The target was a CpXC domain-containing protein from Acidobacteriota.

Target sequence: MALDERDFFISRNDTRSDRLTCPRCKRVNEYQMRWVVRTRKDRIPPGADERDRALFAKLRDYMIRVDDSVTCKTCGKKFDIPSQHSLVFLQT

Starting nanobody, numbered sequentially along the chain: QVQLQESGGGLVQPGGSLRLSCAASGTSFVLYELGWYRQAPGKERELVASILLFGSAKYAESVEGRFTISRDNVKNTLYLQMNSLKPEDTAMYYCRDEITDSWGQGTQVTVSS

Co-folded model of the target and the binder:
């Protein structure tokens, strides 16, 4: 690999709303979550070798949630966010 | 909140090997973008190796060919295999979750005759 996988993507920050249930007071509130969005570049960067080209061909756009905890808007308990949807592949 | 804990450091002679581990705990989560960093006394913390979502690895020039980063997604554990260790590899080694910007407490590696 002559290139770094991160060099194959354009990255941006995004904010999305999510509804979460507080484990203490059971209230559902809406929270703004930070995400990093990775979009594959249109063309492979210069200096790519054969391994780089093979990897680039199979890459998918995705986003990953940065926040892993929130403070309940109702009762103030800080609680962890379940991780089962913290990675989302995007359709191109 | 993700919690990271390094282990496997120690004292080793030049040319020796160590395997560092970084275990993740907290709520159920999968580590996606991870790195090993090191800090020697009087120096800035520097990237040693990283592994990204699609499994490609990047190494600092000073360790390439000697160190290997890997992860076990079933155990939620990051590894750093360190071979052909040199005195200049002496440092505190930290694992980092690149996405959440979470750090472990560190494990000391000392390479000395």
């Amino acid at each position: 690999m002559a290139l770094d996988e991160r060099d194959f993507f354009i990255s941006r920050n995004d904010t999305r709303s999510d509804r979460l249930t507080c484990p203490r007071c059971k209230r559902v509130n809406e929270y703004q979550m930070r995400w990093v969005v990775r979009t594959r570049k249109d063309r492979i960067p210069p200096g790519a070798d054969e391994r780089d080209r093979a990897l680039f061909a199979k890459l998918r756009d995705y986003m990953i949630r940065v926040d892993d905890s929130v403070t309940c808007k109702t009762c103030g308990k800080k609680f962890d966010i379940p991780s089962q949807h913290s990675l989302v592949f995007l359709q191109t | 909140q993700v919690q990271l804990q390094e282990s496997g450091g120690g004292l080793v002679q030049p040319g020796g090997s160590l395997r560092l581990s970084c275990a993740a705990s907290g709520t159920s989560f999968v580590l996606y973008e991870l790195g090993w960093y090191r800090q020697a006394p009087g120096k800035e913390r520097e990237l040693v190796a990283s592994i990204l979502l699609f499994g490609s690895a990047k190494y600092a020039e000073s360790v390439e060919g000697r160190f290997t980063i890997s992860r076990d997604n079933v155990k939620n554990t990051l590894y750093l295999q360190m071979n052909s260790l040199k005195p200049e590899d002496t440092a505190m080694y930290y694992c980092r979750d690149e996405i959440t910007d979470s750090w472990g407490q560190g494990t000391q590696v000392t390479v000395s005759s």

Nothing here was measured, and every structure and effect on binding is a computed prediction.

The first design carried L52T and L53I in the binder's CDR2. L52 had rested against target E5 and R6, while L53 had hydrogen-bonded to E5 through its backbone and nestled against target Y62, L87 and F89. The consequence for predicted binding was a steep decline, and the starting nanobody remained the incumbent. No reliable complex emerged. Both new residues branch close to the backbone, which may have distorted a loop that needed to fit closely.

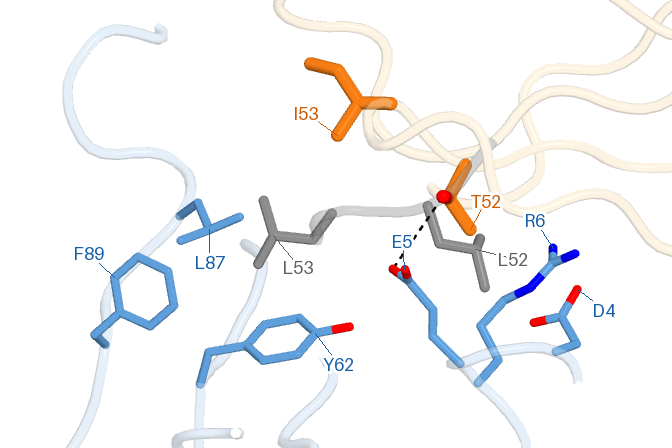
L52T and L53I near target E5, R6, Y62, L87 and F89, with old side chains in gray, new ones in orange and target residues in blue. In every panel, a dashed line is a polar contact in that particular model; the text follows the consensus of the predictions, so the two can differ.

Next came F29Q and E33Y in CDR1. The backbone of F29 had hydrogen-bonded to target S83, and E33 had made a salt bridge with target R38 and a hydrogen bond to Y62. Judged against the incumbent, the predicted effect on binding was a reduction. The binder took a different pose, with Y33 against target S83 and Q29 lacking any lasting contact. Tyrosine cannot supply the negative charge that paired with R38, which may have contributed to the shift.

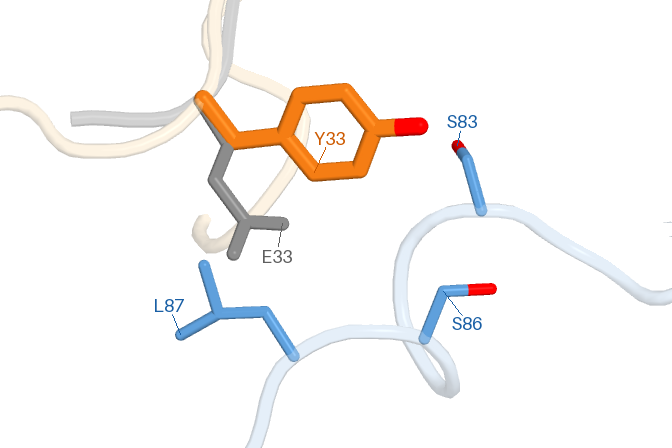
E33Y near target S83, S86 and L87, with the old binder laid onto the new pose.

Y32R in CDR1 was paired with G55R in CDR2. Y32 had lain against target I64, S86 and L87, hydrogen-bonding to S86, whereas G55 only grazed target E5. Predicted affinity for the target worsened. R32 merely brushed I64, R65 and S86, R55 made no salt bridge with E5, and binder Q1 lost its hydrogen bond to target S69. A flexible, charged side chain was probably a poor substitute for a ring on this largely nonpolar patch.

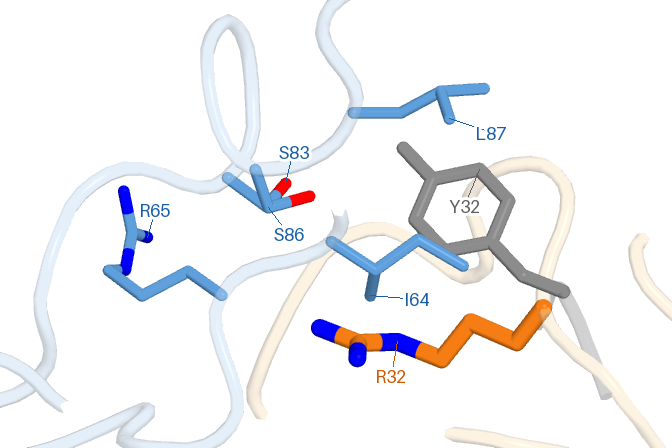
Y32R beside target I64, R65, S83, S86 and L87.

Another design combined E33Y with I99V in CDR3. E33 had engaged target R38 and Y62, and I99 had sat against target I64 and V66. As a result of this pair, modelled binding weakened greatly. The binder could not be placed with any certainty. Removing a salt bridge while shortening a hydrophobic side chain plausibly loosened both footholds.

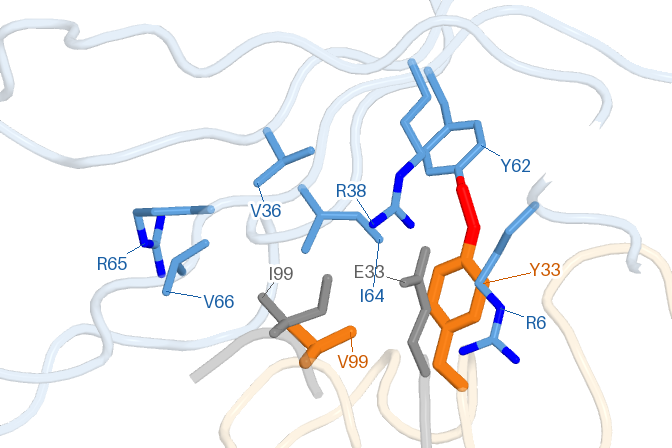
E33Y and I99V with target R38, Y62, I64 and V66.

L52E and L53F replaced the leucines that met target E5 and R6, and Y62, L87 and F89, respectively. Their computed effect on binding, relative to the incumbent, was a large reduction. No dependable pose was found. Glutamate might have paired with R6 but could also have been repelled by target D4 and E5, and phenylalanine may have been too bulky for the leucine's niche.

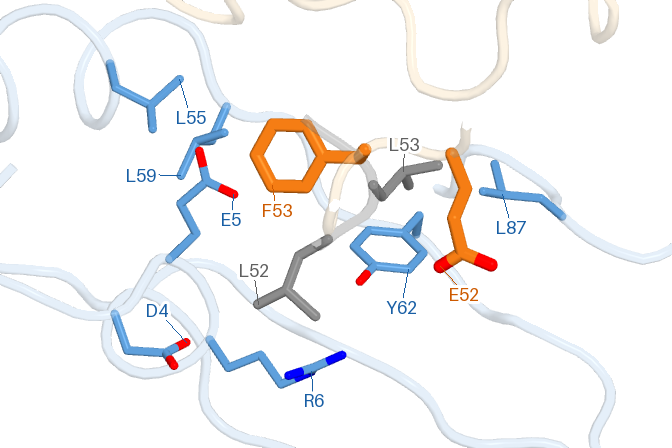
L52E and L53F near target D4, E5, R6, Y62 and L87.

G55S was tried alone, at the CDR2 glycine that only skimmed target E5. Affinity for the target was predicted to fall. Yet S55 pressed against E5 and hydrogen-bonded to it through both backbone and side chain. Meanwhile binder S56 stopped nestling against E5, and Q1 lost its bond to target S69. Since both replacements of G55 had come in poorer designs, the loop may have needed a backbone shape that glycine adopts most easily.

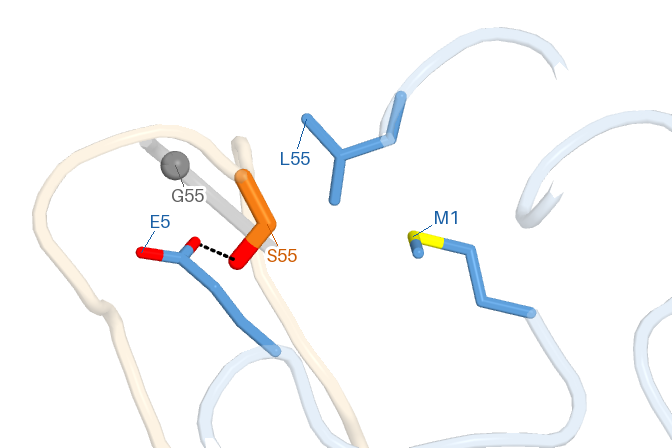
G55S beside target M1, E5 and L55.

L52P and L53N returned to the leucines lying against target E5 and R6 and the Y62, L87 and F89 cluster. The consequence was far weaker predicted binding. The pose was too uncertain for contacts to be read. Proline restricts the backbone and asparagine is poorly suited to a greasy surface, so either could have been responsible.

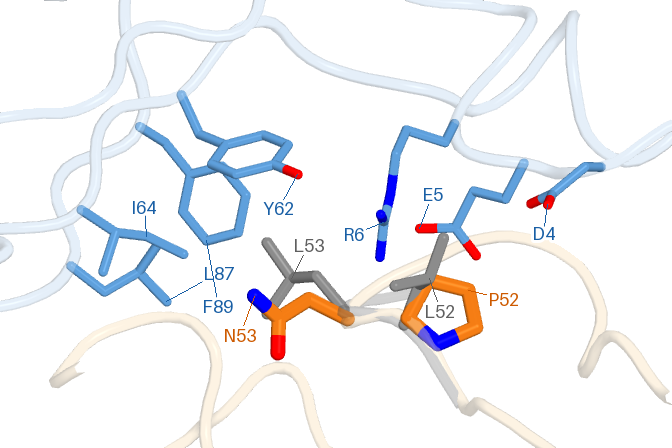
L52P and L53N near target E5, R6, Y62, L87 and F89, with the variant laid onto the earlier design's pose.

F29D was combined with T100S in CDR3. F29 had bonded to target S83 through its backbone, and T100 had lightly touched target V66 and D68. Compared with the incumbent, the expected effect on binding was a loss. The pose changed, and neither new residue kept a stable contact. Because the original bond at position 29 involved only the backbone, the ring may have mattered indirectly, by supporting the shape of CDR1.

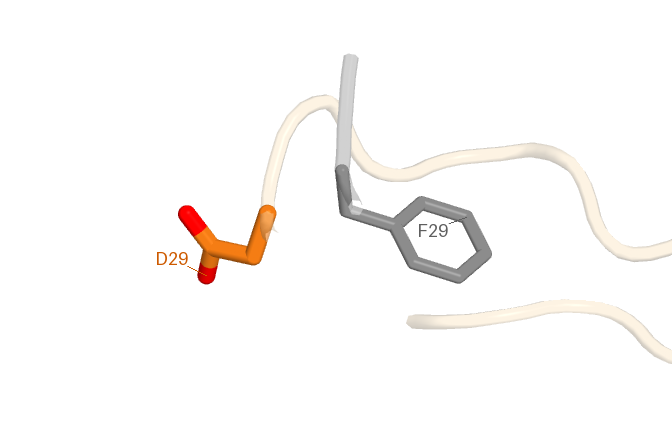
F29D with the old binder laid onto the new pose and no target residue close enough to draw.

The next mutations were E33D and L53F. E33 had reached target R38 and Y62, and L53 had contacted E5, Y62, L87 and F89. Predicted affinity dropped sharply, and no trustworthy complex was obtained. Aspartate kept the charge but may have been too short to reach its partners. However, L53F had already appeared in a much poorer design, so the loss could not be pinned on E33D.

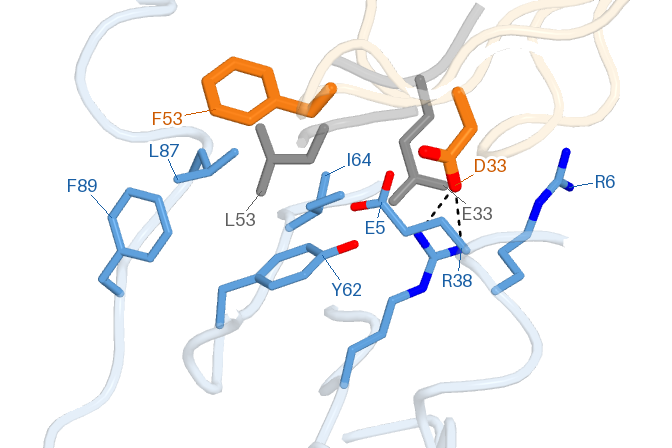
E33D and L53F with target E5, R38, Y62, L87 and F89.

S56G removed a CDR2 side chain that had leaned on target E5 and hydrogen-bonded to it, alongside a bond from the backbone. The consequence for predicted binding was an improvement, and this design became the incumbent. G56 kept only the backbone bond. Binder Q1 also lost its bond to target S69, and binder K58 its salt bridge with target D4. The contacts did not explain the gain, though glycine may have eased strain in the loop. The Q1 bond had now vanished from both better and poorer designs, making it an unlikely cause of the earlier declines.

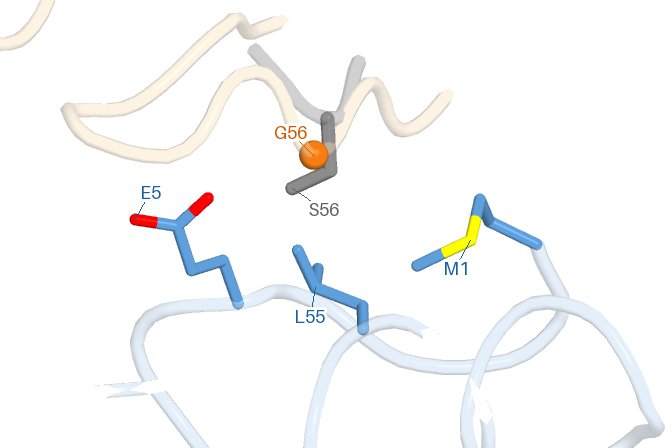
S56G beside target M1, E5 and L55.

With G56 in place, S28H in CDR1 was joined by K58E in CDR2. In this incumbent, S28 only brushed target residues D80 to S83, and binder K58 lay against target D4. The modelled effect on binding was a reduction. H28 made faint contact with P82 and S83, while E58 gained a salt bridge with target R6 but sat close to the like charge of D4. That repulsion may have outweighed the new pairing, although the histidine could also have contributed.

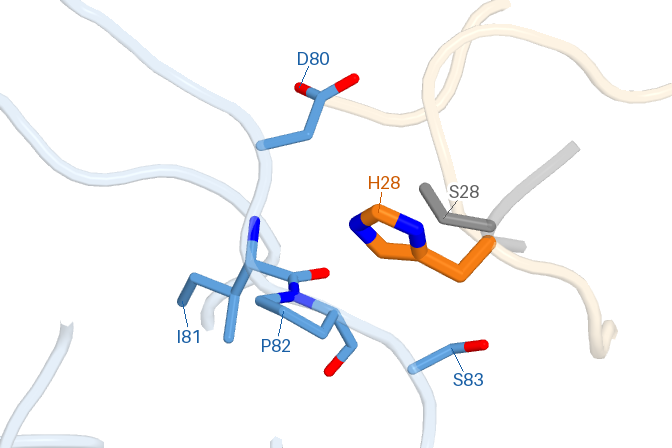
S28H beside target D80, I81, P82 and S83.

S28T came with A57T in CDR2. S28 had been in light contact with target D80 to S83, and A57 with target M1. Predicted affinity for the target improved, and both mutations passed into the new incumbent. T28 recovered the backbone hydrogen bonding with S83 seen in the starting design, while T57 still only grazed M1. Threonine's branched side chain may have steadied the local backbone at either position.

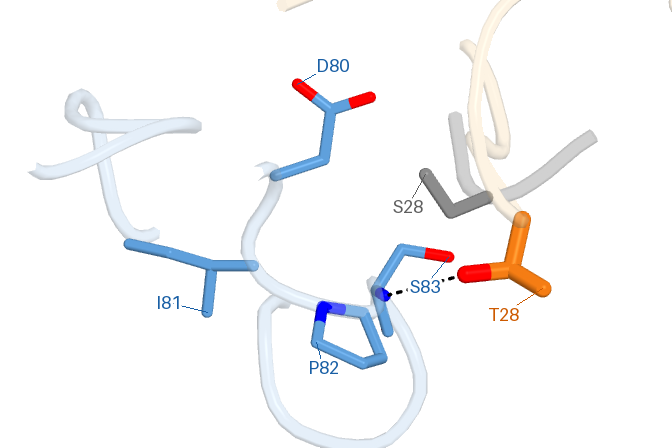
S28T beside target D80, I81, P82 and S83.

F29E and I99V followed. By now F29 rested against target D68 and D80, and I99 still met I64 and V66. This pair led to a large fall in computed binding. The binder adopted another pose, in which V99 lay against target L87 and F89 and E29 had no persistent partner. Nearby aspartates could have repelled the glutamate. More broadly, every polar replacement of F29, neutral or acidic, had come with a changed pose, which suggested a role for the hydrophobic ring, although none was tested alone.

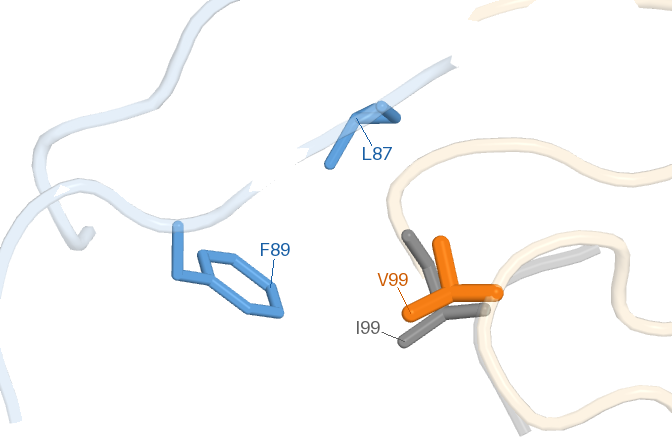
I99V near target L87 and F89, with the old binder laid onto the new pose.

F54M and G56E both altered CDR2. The backbones of F54 and G56 had hydrogen-bonded to target E5, and F54 had nestled among target E5, F9, L59, R60, Y62 and F89. Against the incumbent, the predicted effect on binding was a severe reduction. No credible pose resulted. Methionine probably could not match a flat ring in this aromatic pocket, and E56 would have added negative charge beside E5 while giving up the favorable glycine.

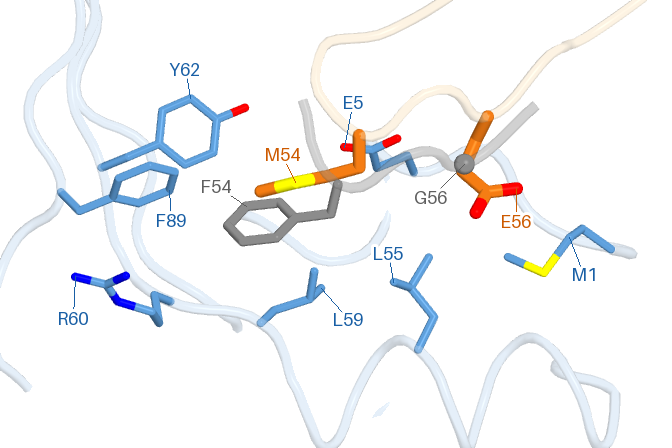
F54M and G56E with target E5, L59, R60, Y62 and F89.

T57G, on its own, stripped the side chain from a residue that hardly touched target M1. Predicted affinity worsened. G57 made only glancing contact with target M1, L3 and D4, and binder Q1 lost a hydrogen bond to target K78. Little changed in the local contacts, so the threonine may have served mainly to brace the end of the loop. Glycine's benefit at position 56 did not extend to its neighbor.

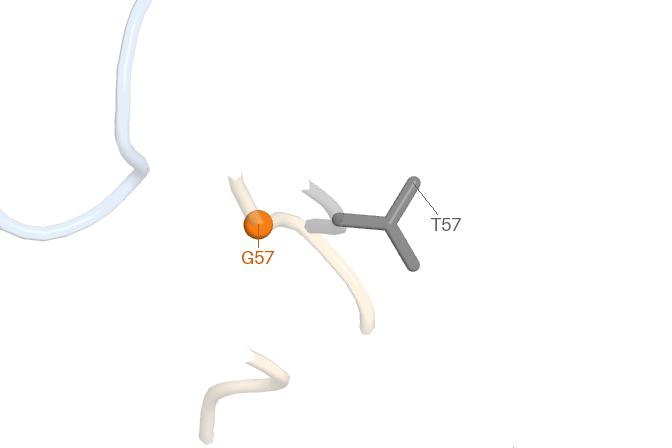
T57G, with no target residue close enough to draw.

L52G and K58W were made together in CDR2. L52 had lain against target E5 and R6, while binder K58 now only skimmed target D4. The consequence was stronger predicted binding, and this design became the incumbent. W58 settled against target L3 and D4 and hydrogen-bonded to the backbone of A2, while G52 just brushed E5. Binder S50 gained a hydrogen bond to D4 and binder E98 closed onto target R6, although F29 lost contact with D80. Removing the leucine may have let the target's N-terminal segment approach while tryptophan gave it a broad surface, but their contributions were not separated. In hindsight, the earlier losses with paired mutations at 52 and 53 pointed more toward L53.

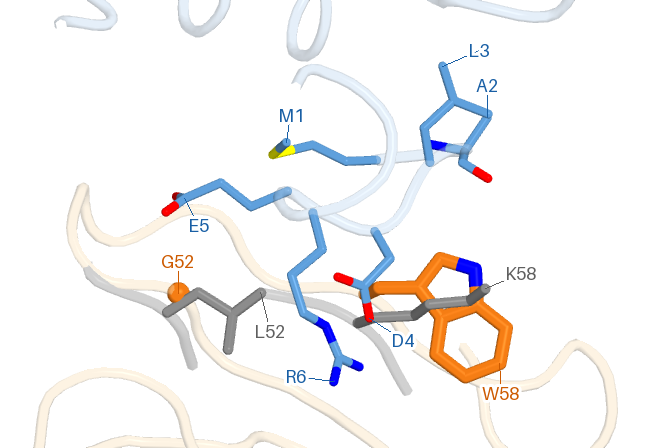
L52G and K58W beside target M1, A2, L3, D4, E5 and R6.

That design was the best overall, carrying S28T, L52G, S56G, A57T and K58W. It had a confidently modelled interface and was predicted to bind far better than the starting nanobody.

Final sequence: QVQLQESGGGLVQPGGSLRLSCAASGTTFVLYELGWYRQAPGKERELVASIGLFGGTWYAESVEGRFTISRDNVKNTLYLQMNSLKPEDTAMYYCRDEITDSWGQGTQVTVSS

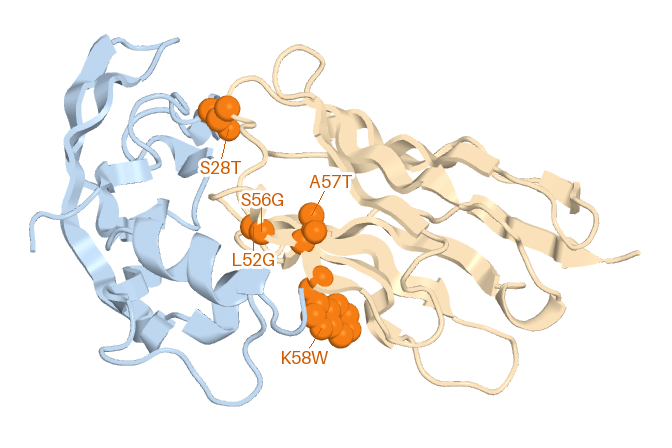
The whole final complex, with the target in pale blue, the binder in pale orange and side chains that differ from the start as orange spheres.

For this target, the predictions favored a hydrophobic core of binder L53 and F54 against the surface around target Y62 and F89, with aromatic Y32 and aliphatic I99 covering target I64 and its neighbors. They favored a full-length acid at binder position 33 to reach target R38. These preferences came from paired mutations and were therefore tentative.

Along the target's N-terminal segment, they favored CDR2 backbone bonds to E5, glycines at binder positions 55 and 56, threonine over glycine at 57, and glycine at 52 together with tryptophan at 58. In the best design, binder S50 bonded to target D4 and binder E98 made a salt bridge with target R6. At the other edge, binder Q1, V2 and T27 held the region around target D68, K78 and D80, while T28 ended up against P82.

The predictions argued against reshaping L53 or F54, putting polar residues in place of F29, and adding acids beside target D4 or E5. An extra hydrogen bond or salt bridge was no guarantee of better predicted binding, and the choice of residue could matter even where it hardly met the target.